Substitutions in a minibinder against a staphylococcal ASCH domain protein

The target is an ASCH domain-containing protein from Staphylococcus auricularis.

Target sequence: MELQQLIGPTDSVILLSLQEPYFNKILSGEKHYEYRKRFKKHSTKALIYISKTQKQVVGMIQFGQPVIDRVDEIAAIAERDQPGHYDAIKSYLGEAKQGYAIPVEAVYLFELVTLAELKRQDPSFSVPQSYRGIQPSDPIWELVRHLEVKQRVISDDC

Starting minibinder: GLSREEVKKLFQKFIRDRANEKVRKGGLPVFTEEDKREFKRQVGPDPEALRFAEEFWRRNIEEV

Modelled complex:
């Protein structure tokens, strides 16, 4: 199945930077939420760029509707999901009025796309600091839309 | 043999560790039948534990 078959005409597609340990815990089912100071206020399909270590696009996460709440409430979600993470998430969110707890619904795995390949497709390509939108006119979309999706990993607490 | 919760924790650790290994070696970040066999080997020979292992794999890793 090609990646474009998973993306409908009204889907919000983003490119999101994530460090390897957090992605791997999402993939294993140990982590069910991503936490951000700012994010889209609706579900998204996020192409995941692993920053620092792999420097590659490694998959796509289907995110659900974010929970938007006070920092203490978001940190409480993090503690319930991953015991011991309350203080880290509260510290990360800092003095923000609100935070985002973004539920992971599924991870789609396909062949890796290196930073070199991304820059060959779009010489002006830059790694997002957090995330950015991807439009159908984006040159990297032509690179990724035909990737063969091999597996879906469901974030289920079974 | 391992309990259902113990097999779940082993599954989570296996997936996390295998994903790290595959990407660090420049391989595809997909889970193969060989990976499934290795996971079941780590689970051990107990038939009930192997049934849990098969269930966790089937429910969480789908071919697309």
């Amino acid at each position: 199945m090609e990646l474009q078959q998973l993306i409908g005409p009204t889907d919000s597609v983003i490119l999101l930077s994530l460090q390897e340990p957090y992605f791997n815990k999402i993939l294993s089912g140990e982590k069910h939420y991503e936490y951000r100071k700012r994010f889209k206020k609706h579900s998204t399909k996020a192409l995941i760029y692993i920053s620092k270590t792999q420097k590659q696009v490694v998959g796509m996460i289907q995110f659900g509707q974010p929970v938007i709440d006070r920092v203490d409430e978001i940190a409480a979600i993090a503690e319930r999901d991953q015991p011991g993470h309350y203080d880290a998430i509260k510290s990360y969110l800092g003095e923000a009025k609100q935070g985002y707890a973004i539920p992971v619904e599924a991870v789609y795995l396909f062949e890796l796309v290196t930073l070199a390949e991304l820059k060959r497709q779009d010489p002006s390509f830059s790694v997002p600091q957090s995330y950015r939108g991807i439009q159908p006119s984006d040159p990297i979309w032509e690179l990724v839309r035909h990737l063969e999706v091999k597996q879906r990993v469901i974030s289920d607490d079974c | 043999g391992l309990s259902r919760e113990e097999v779940k924790k082993l599954f989570q650790k296996f997936i996390r560790d295998r994903a790290n290994e595959k990407v660090r070696k420049g391989g595809l970040p997909v889970f193969t039948e060989e990976d499934k066999r290795e996971f079941k080997r780590q689970v051990g020979p107990d038939p009930e534990a192997l049934r849990f292992a098969e269930e966790f794999w089937r429910r969480n890793i789908e071919e697309v």

All structures and effects on binding are a prediction model's judgments, and none is measured.

The first variant changes binder Arg16 to Gln and Phe31 to Asn. Arg16, in the first helix, lies against target Asn24 and forms a salt bridge with Glu30, while Phe31, in a loop, rests on target Leu27 and Leu109 and makes a backbone hydrogen bond to Gln151. The result is a much poorer predicted binder, and the starting design remains the incumbent. The variant cannot be placed reliably on the target, and neither substitution can be blamed separately.

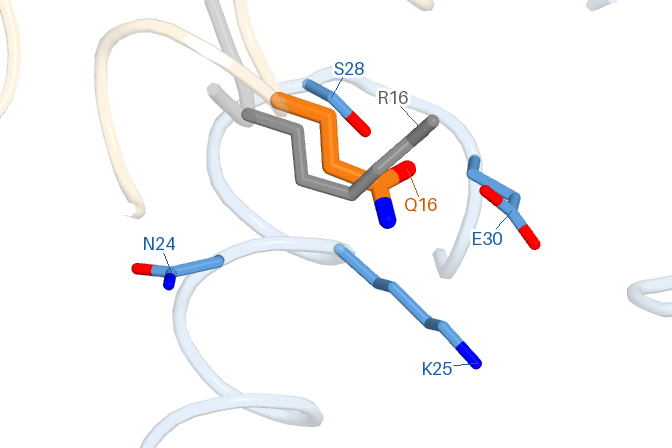
Arg16 to Gln near target Asn24, Lys25, Ser28 and Glu30, with the old side chain gray, the new one orange and target residues blue. Dashes in these pictures mark polar contacts in a single prediction; some don't hold up in repeat predictions, and the text doesn't count them.

In the third helix, Glu55 to Arg replaces a residue with no consistent target contact. This is a better predicted binder and becomes the incumbent. Arg55 reaches the target's terminal Cys158, and binder Arg4 gains a salt bridge and a hydrogen bond with target Asp157. A positive charge probably suits this acidic tail better than a negative one.

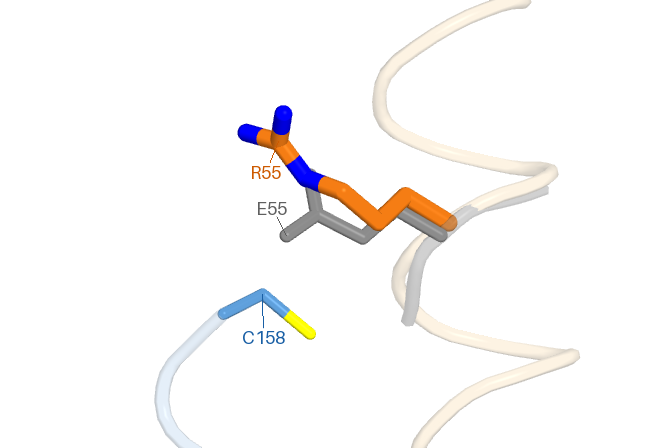
Glu55 to Arg beside target Cys158.

Glu63 to Gln neutralizes a residue in the binder's strand that hydrogen bonds to target Gln151. The variant is a poorer predicted binder. Gln63 still touches Gln151 but loses the bond, suggesting that a carboxylate is the better acceptor here.

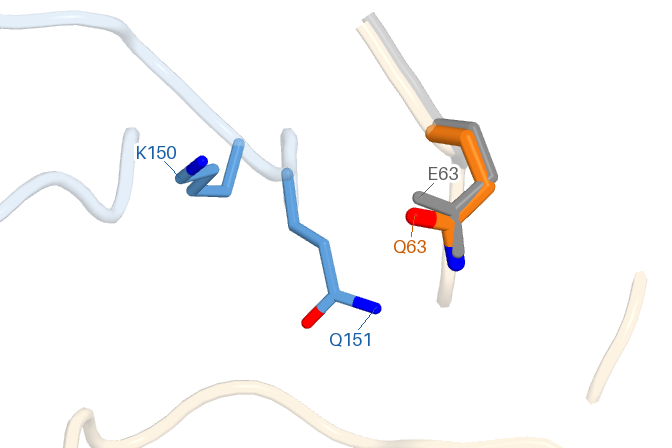
Glu63 to Gln with target Lys150 and Gln151.

Phe31 to Ser removes the loop's aromatic ring from target Leu27 and Leu109. A much poorer predicted binder results. Ser31 holds no lasting contact, binder Pro29 leaves target Phe110 and Leu112, and binder Val64 loses its backbone bond to target Lys150. The ring may therefore position both the loop and the binder's end.

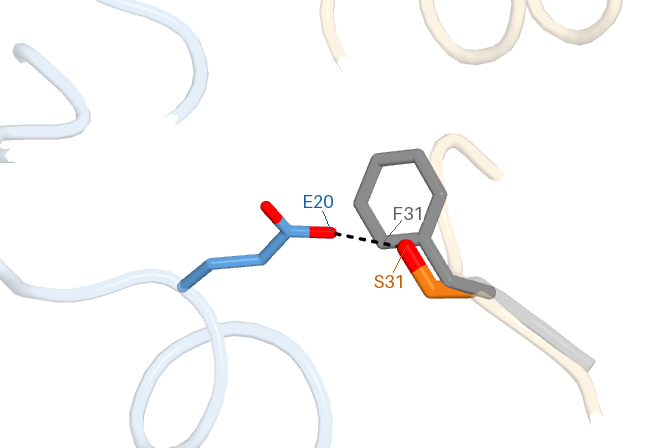
Phe31 to Ser with target Glu20, the old binder superimposed on the new pose.

Arg16 to Lys keeps the positive charge facing target Asn24 and Glu30. It yields a far poorer predicted binder. Lysine retains both contacts, including the salt bridge, so these do not explain the loss, and charge alone appears insufficient.

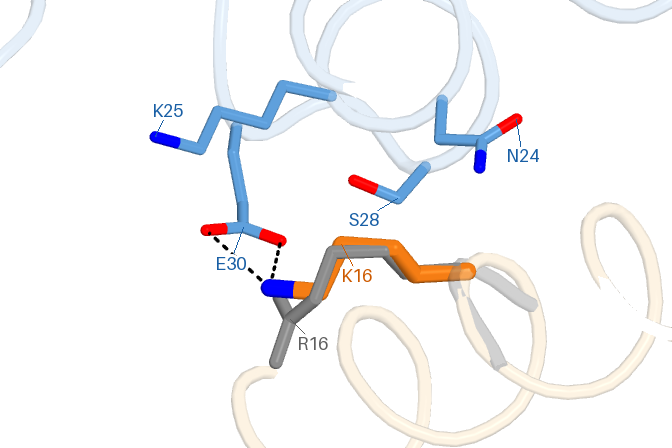
Arg16 to Lys among target Asn24, Lys25, Ser28 and Glu30.

One helical turn away, Gln12 to Asn shortens a binder side chain lying against target Ser28 and Glu30. The variant is a much poorer predicted binder, with no dependable bound arrangement. The amide may need glutamine's extra methylene to sit properly on this surface.

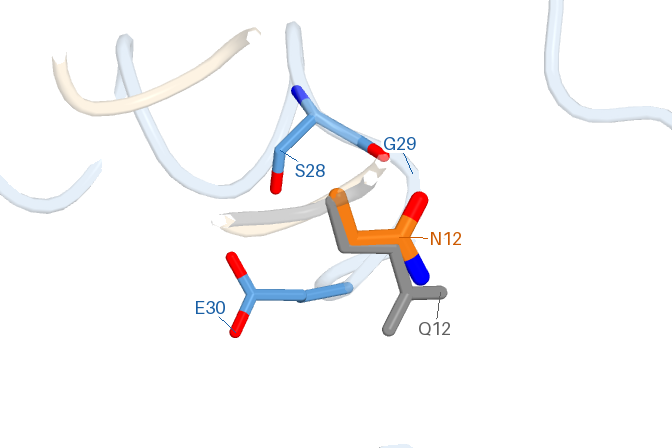
Gln12 to Asn near target Ser28, Gly29 and Glu30, the variant superimposed on the earlier design's pose.

Val23 to Phe enlarges a first-helix residue whose only target contact is Gln54. This much better predicted binder takes over as the incumbent. The ring keeps Gln54 and adds target Glu20, Asn24, Val58 and the target's own Phe23. It plausibly covers a partly hydrophobic patch beyond valine's reach.

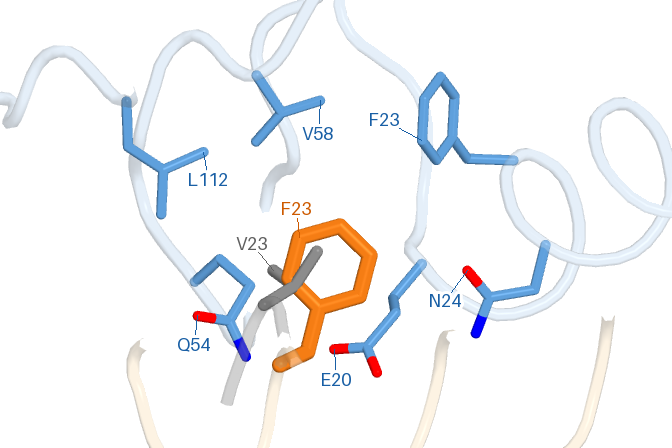
Val23 to Phe with target Glu20, Phe23, Asn24, Gln54 and Val58.

The next variant combines binder Phe23 to Val, withdrawing that ring, with Val64 to Leu at the terminus, where valine touches target Val149, Lys150 and Gln151. Together they make a far poorer predicted binder. Val23 again reaches only target Gln54, while Leu64 keeps the backbone bond to target Lys150 and meets Tyr108, Gln151 and Arg152. The preceding variant points to the lost ring as the likely cause, leaving leucine's own effect uncertain.

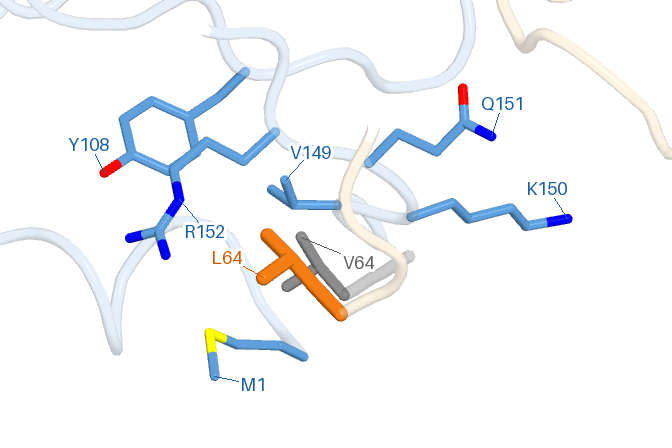
Val64 to Leu near target Tyr108, Val149, Lys150, Gln151 and Arg152.

Gln12 to Ser replaces a residue that, in the incumbent, touches target Ser28 and Glu30 and hydrogen bonds to the Gly29 backbone. The outcome is a poorer predicted binder. Serine keeps both neighbors but bonds to the Ser28 backbone instead. As with asparagine, shorter reach may be the drawback, although length alone cannot explain why serine costs less.

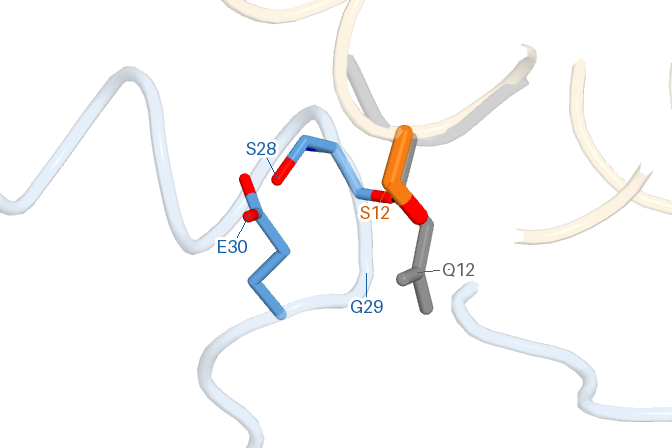
Gln12 to Ser beside target Ser28, Gly29 and Glu30.

Ala19 to Gly deletes a first-helix methyl group that only grazes target Asn24 and Leu27. This gives a much poorer predicted binder. Glycine grazes the same residues, but binder Phe23 shifts from target Glu20 and Asn24 toward Leu27. Glycine's flexibility probably loosens the helix that presents the ring.

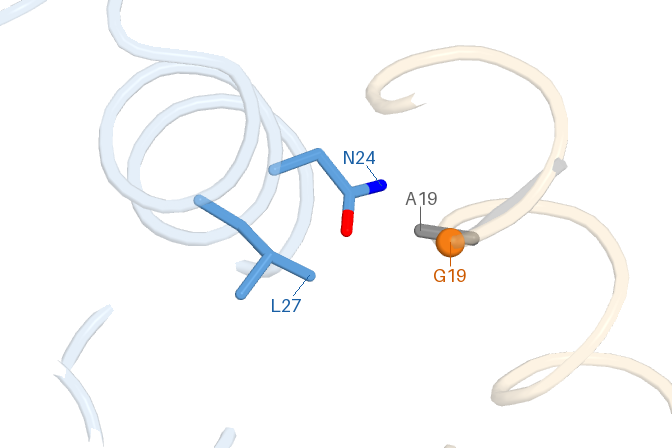
Ala19 to Gly opposite target Asn24 and Leu27.

Next along the helix, Asn20 to Asp adds a charge to a residue in marginal contact with target Glu20 and Asn24. The variant is a comparable predicted binder and is not retained. Asp20 lies near the similarly charged target Glu20, a repulsion perhaps softened by solvent at the edge of the interface.

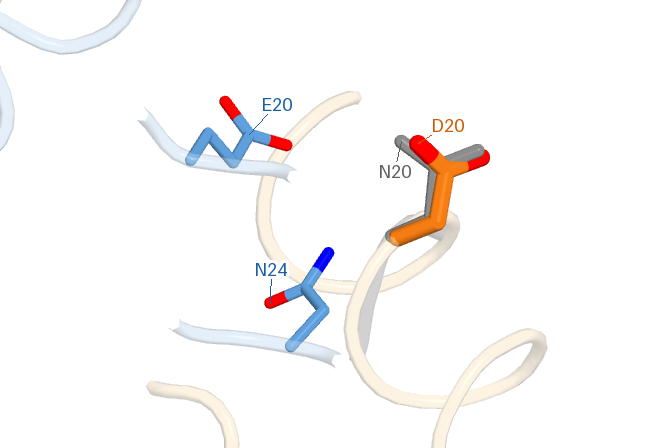
Asn20 to Asp near target Glu20 and Asn24.

In the strand, Ile61 to Tyr replaces a side chain resting on target Val153. It produces a far poorer predicted binder. Tyrosine keeps Val153, adds target Gln151 and hydrogen bonds to the Leu27 backbone, but binder Asn60 loses its packing against target Ile154 and Asp156. The bulky ring may win its contacts by displacing its neighbors.

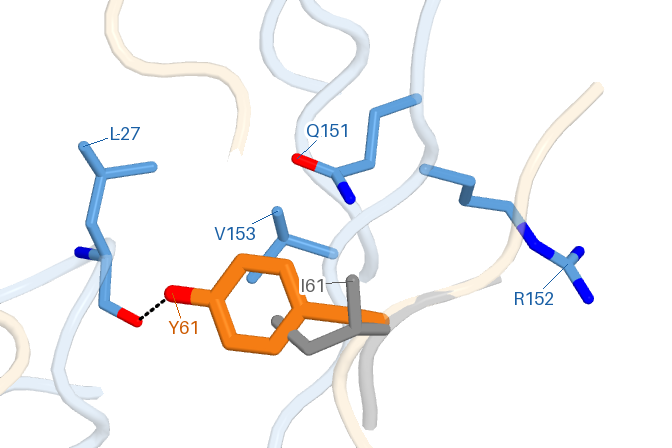
Ile61 to Tyr with target Leu27, Gln151, Arg152 and Val153.

Arg16 to Gln is now made alone, removing the charge from a side chain that touches target Asn24 and pairs with Glu30. The variant is about as good a predicted binder as the incumbent, which stays. Glutamine lies against target Asn24, Lys25 and Ser28 and hydrogen bonds to Ser28 and Glu30, plausibly compensating for the salt bridge. Its planar, hydrogen-bonding end resembles arginine's in a way that lysine's does not. This casts suspicion on Phe31 to Asn in the first variant, although the background has since changed.

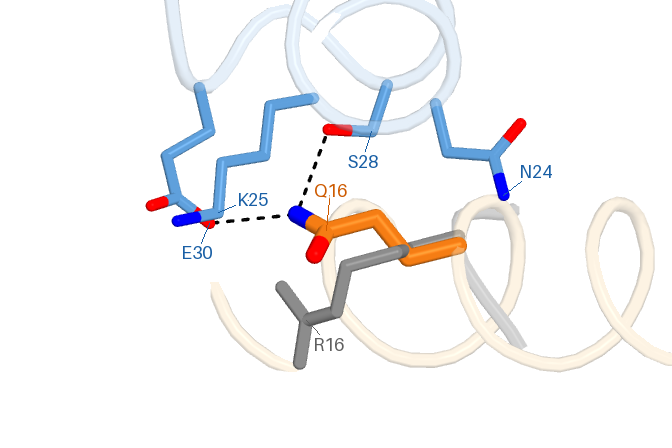
Arg16 to Gln facing target Asn24, Lys25, Ser28 and Glu30.

Binder Phe23 to Glu puts an acid where the ring meets target Glu20, Phe23, Asn24, Gln54 and Val58. What emerges is a much poorer predicted binder. Glutamate touches target Gln54 and hydrogen bonds to Asn24, but sits close to Glu20. Charge repulsion probably compounds the loss of nonpolar contact.

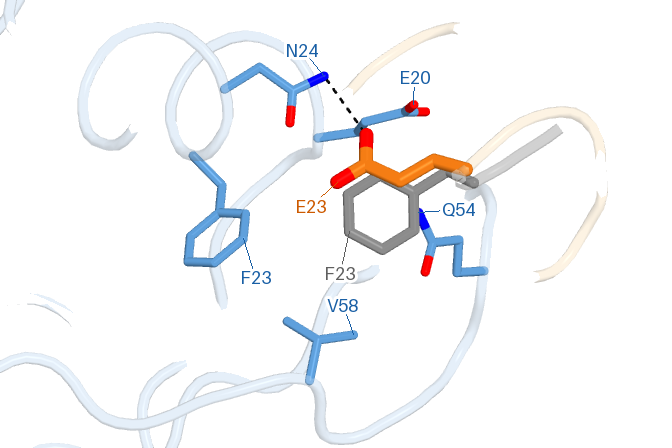
Phe23 to Glu among target Glu20, Phe23, Asn24, Gln54 and Val58.

Asn20 to Ala and Leu28 to Pro are made together. Binder Asn20 only skims target Glu20 and Asn24, whereas Leu28, in the loop, touches target Phe110, Glu111 and Leu112. The pair gives a better predicted binder, and both are carried forward. Ala20 remains peripheral and Pro28 keeps only Leu112, but binder Pro29 now settles on target Leu27 and Leu109. Alanine may stabilize the helix and proline may stiffen the loop, though their contributions cannot be separated.

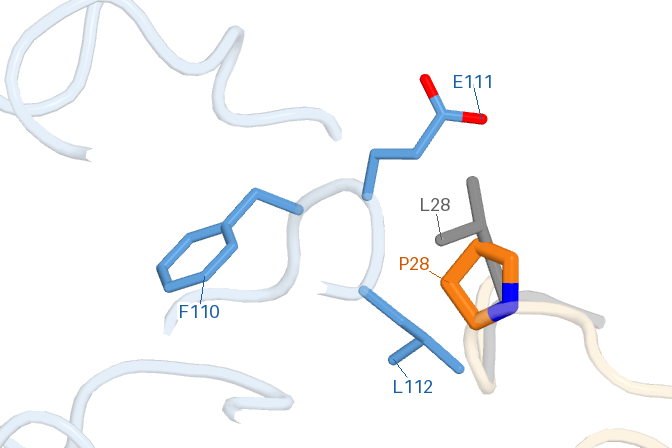
Leu28 to Pro alongside target Phe110, Glu111 and Leu112.

Another pair changes binder Phe23 to Ala and Val64 to Leu. The ring covers the patch around target Val58, and the valine touches target Met1, Val149, Gln151 and Arg152. The variant is a roughly equal predicted binder and is not adopted. Ala23 reaches only target Gln54, Leu64 gives up target Met1 while adding packing against Tyr108 and Lys150, and binder Phe31 regains target Leu109. These gains might offset the missing ring, but leucine did not rescue Val23 earlier, and the contacts do not settle whether alanine or the new background makes the difference.

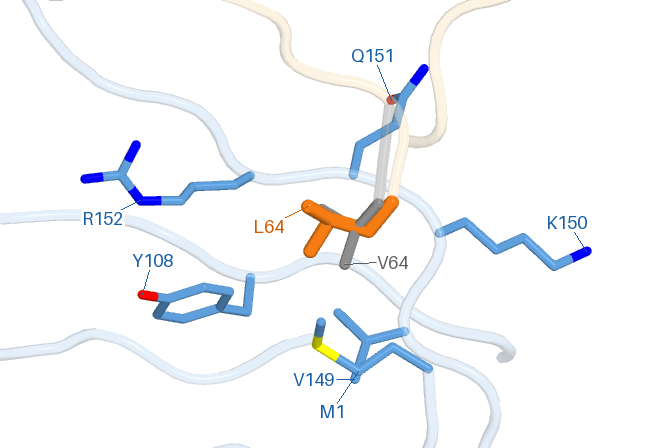
Val64 to Leu with target Met1, Tyr108 and Val149 through Arg152.

Phe31 to Tyr adds a hydroxyl to the loop residue, whose only steady contact in the incumbent is a backbone hydrogen bond to target Gln151. Neither a better nor a poorer predicted binder results, and phenylalanine stays. The bond persists, consistent with either aromatic ring supporting the loop where serine does not.

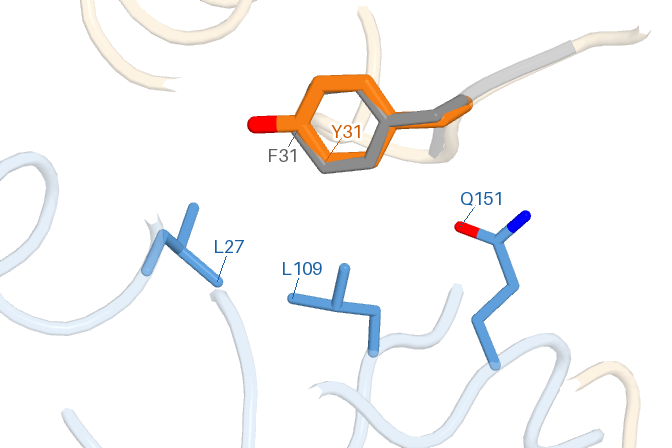
Phe31 to Tyr near target Leu27, Leu109 and Gln151.

Glu62 to Gln alters a strand residue that holds target Arg152 through both a backbone hydrogen bond and a salt bridge. As a predicted binder the variant is level with the incumbent, which is kept. The backbone bond survives and a further hydrogen bond replaces the salt bridge, so strand pairing seems to matter more here than charge.

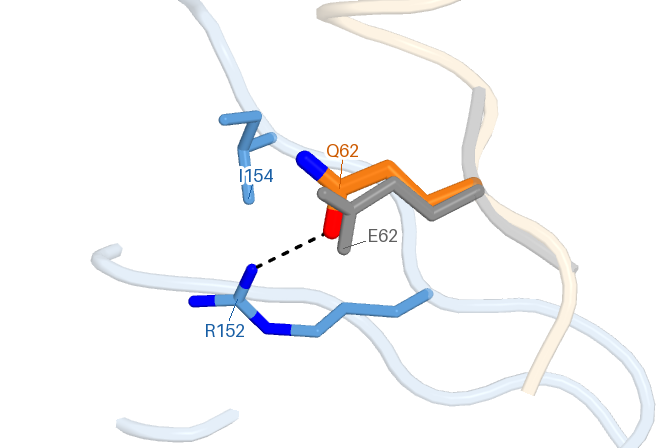
Glu62 to Gln beside target Arg152 and Ile154.

Gly27 to Glu adds a side chain at a loop position that just brushes target Leu112. This is a similar predicted binder and is not taken up. Glutamate makes equally slight contact, probably because it faces solvent.

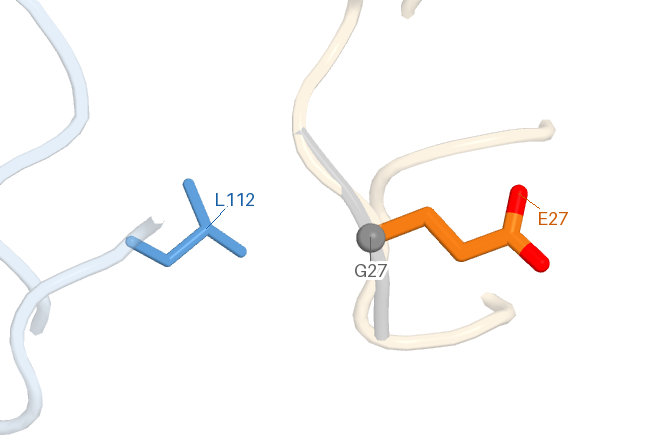
Gly27 to Glu near target Leu112.

The best design overall carries Asn20 to Ala, Val23 to Phe, Leu28 to Pro and Glu55 to Arg. It is a much better predicted binder than the starting design, and its interface is modelled with confidence.

Final sequence: GLSREEVKKLFQKFIRDRAAEKFRKGGPPVFTEEDKREFKRQVGPDPEALRFAERFWRRNIEEV

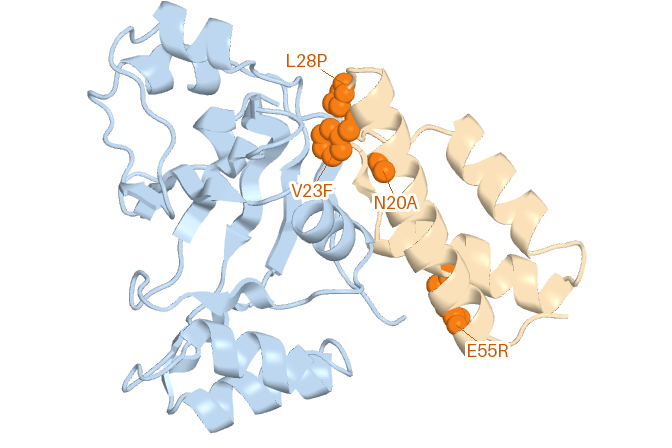
The final complex, with the target pale blue, the binder pale orange and side chains that differ from the start as orange spheres.

The predictions favor a binder that engages this target through two helices, a loop and a short strand. In the binder's first helix, they favor glutamine at 12, arginine or glutamine at 16, and alanine at 19. Phenylalanine at 23 suits the patch around target Phe23 and Val58, although alanine is tolerated in a later design alongside Leu64. The loop does best with an aromatic residue at 31, and Pro28 is favored in combination with Ala20.

Along the target's C-terminal stretch, the predictions favor backbone pairing through binder residues 60, 62 and 64, with isoleucine at 61, glutamate or glutamine at 62 and glutamate at 63. Basic binder residues at 4, 8, 55 and 59 complement the target's acidic tail. The choices they disfavor are shorter polar residues at 12, lysine at 16, glycine at 19, an acid at 23, a small polar residue at 31, tyrosine at 61 and glutamine at 63.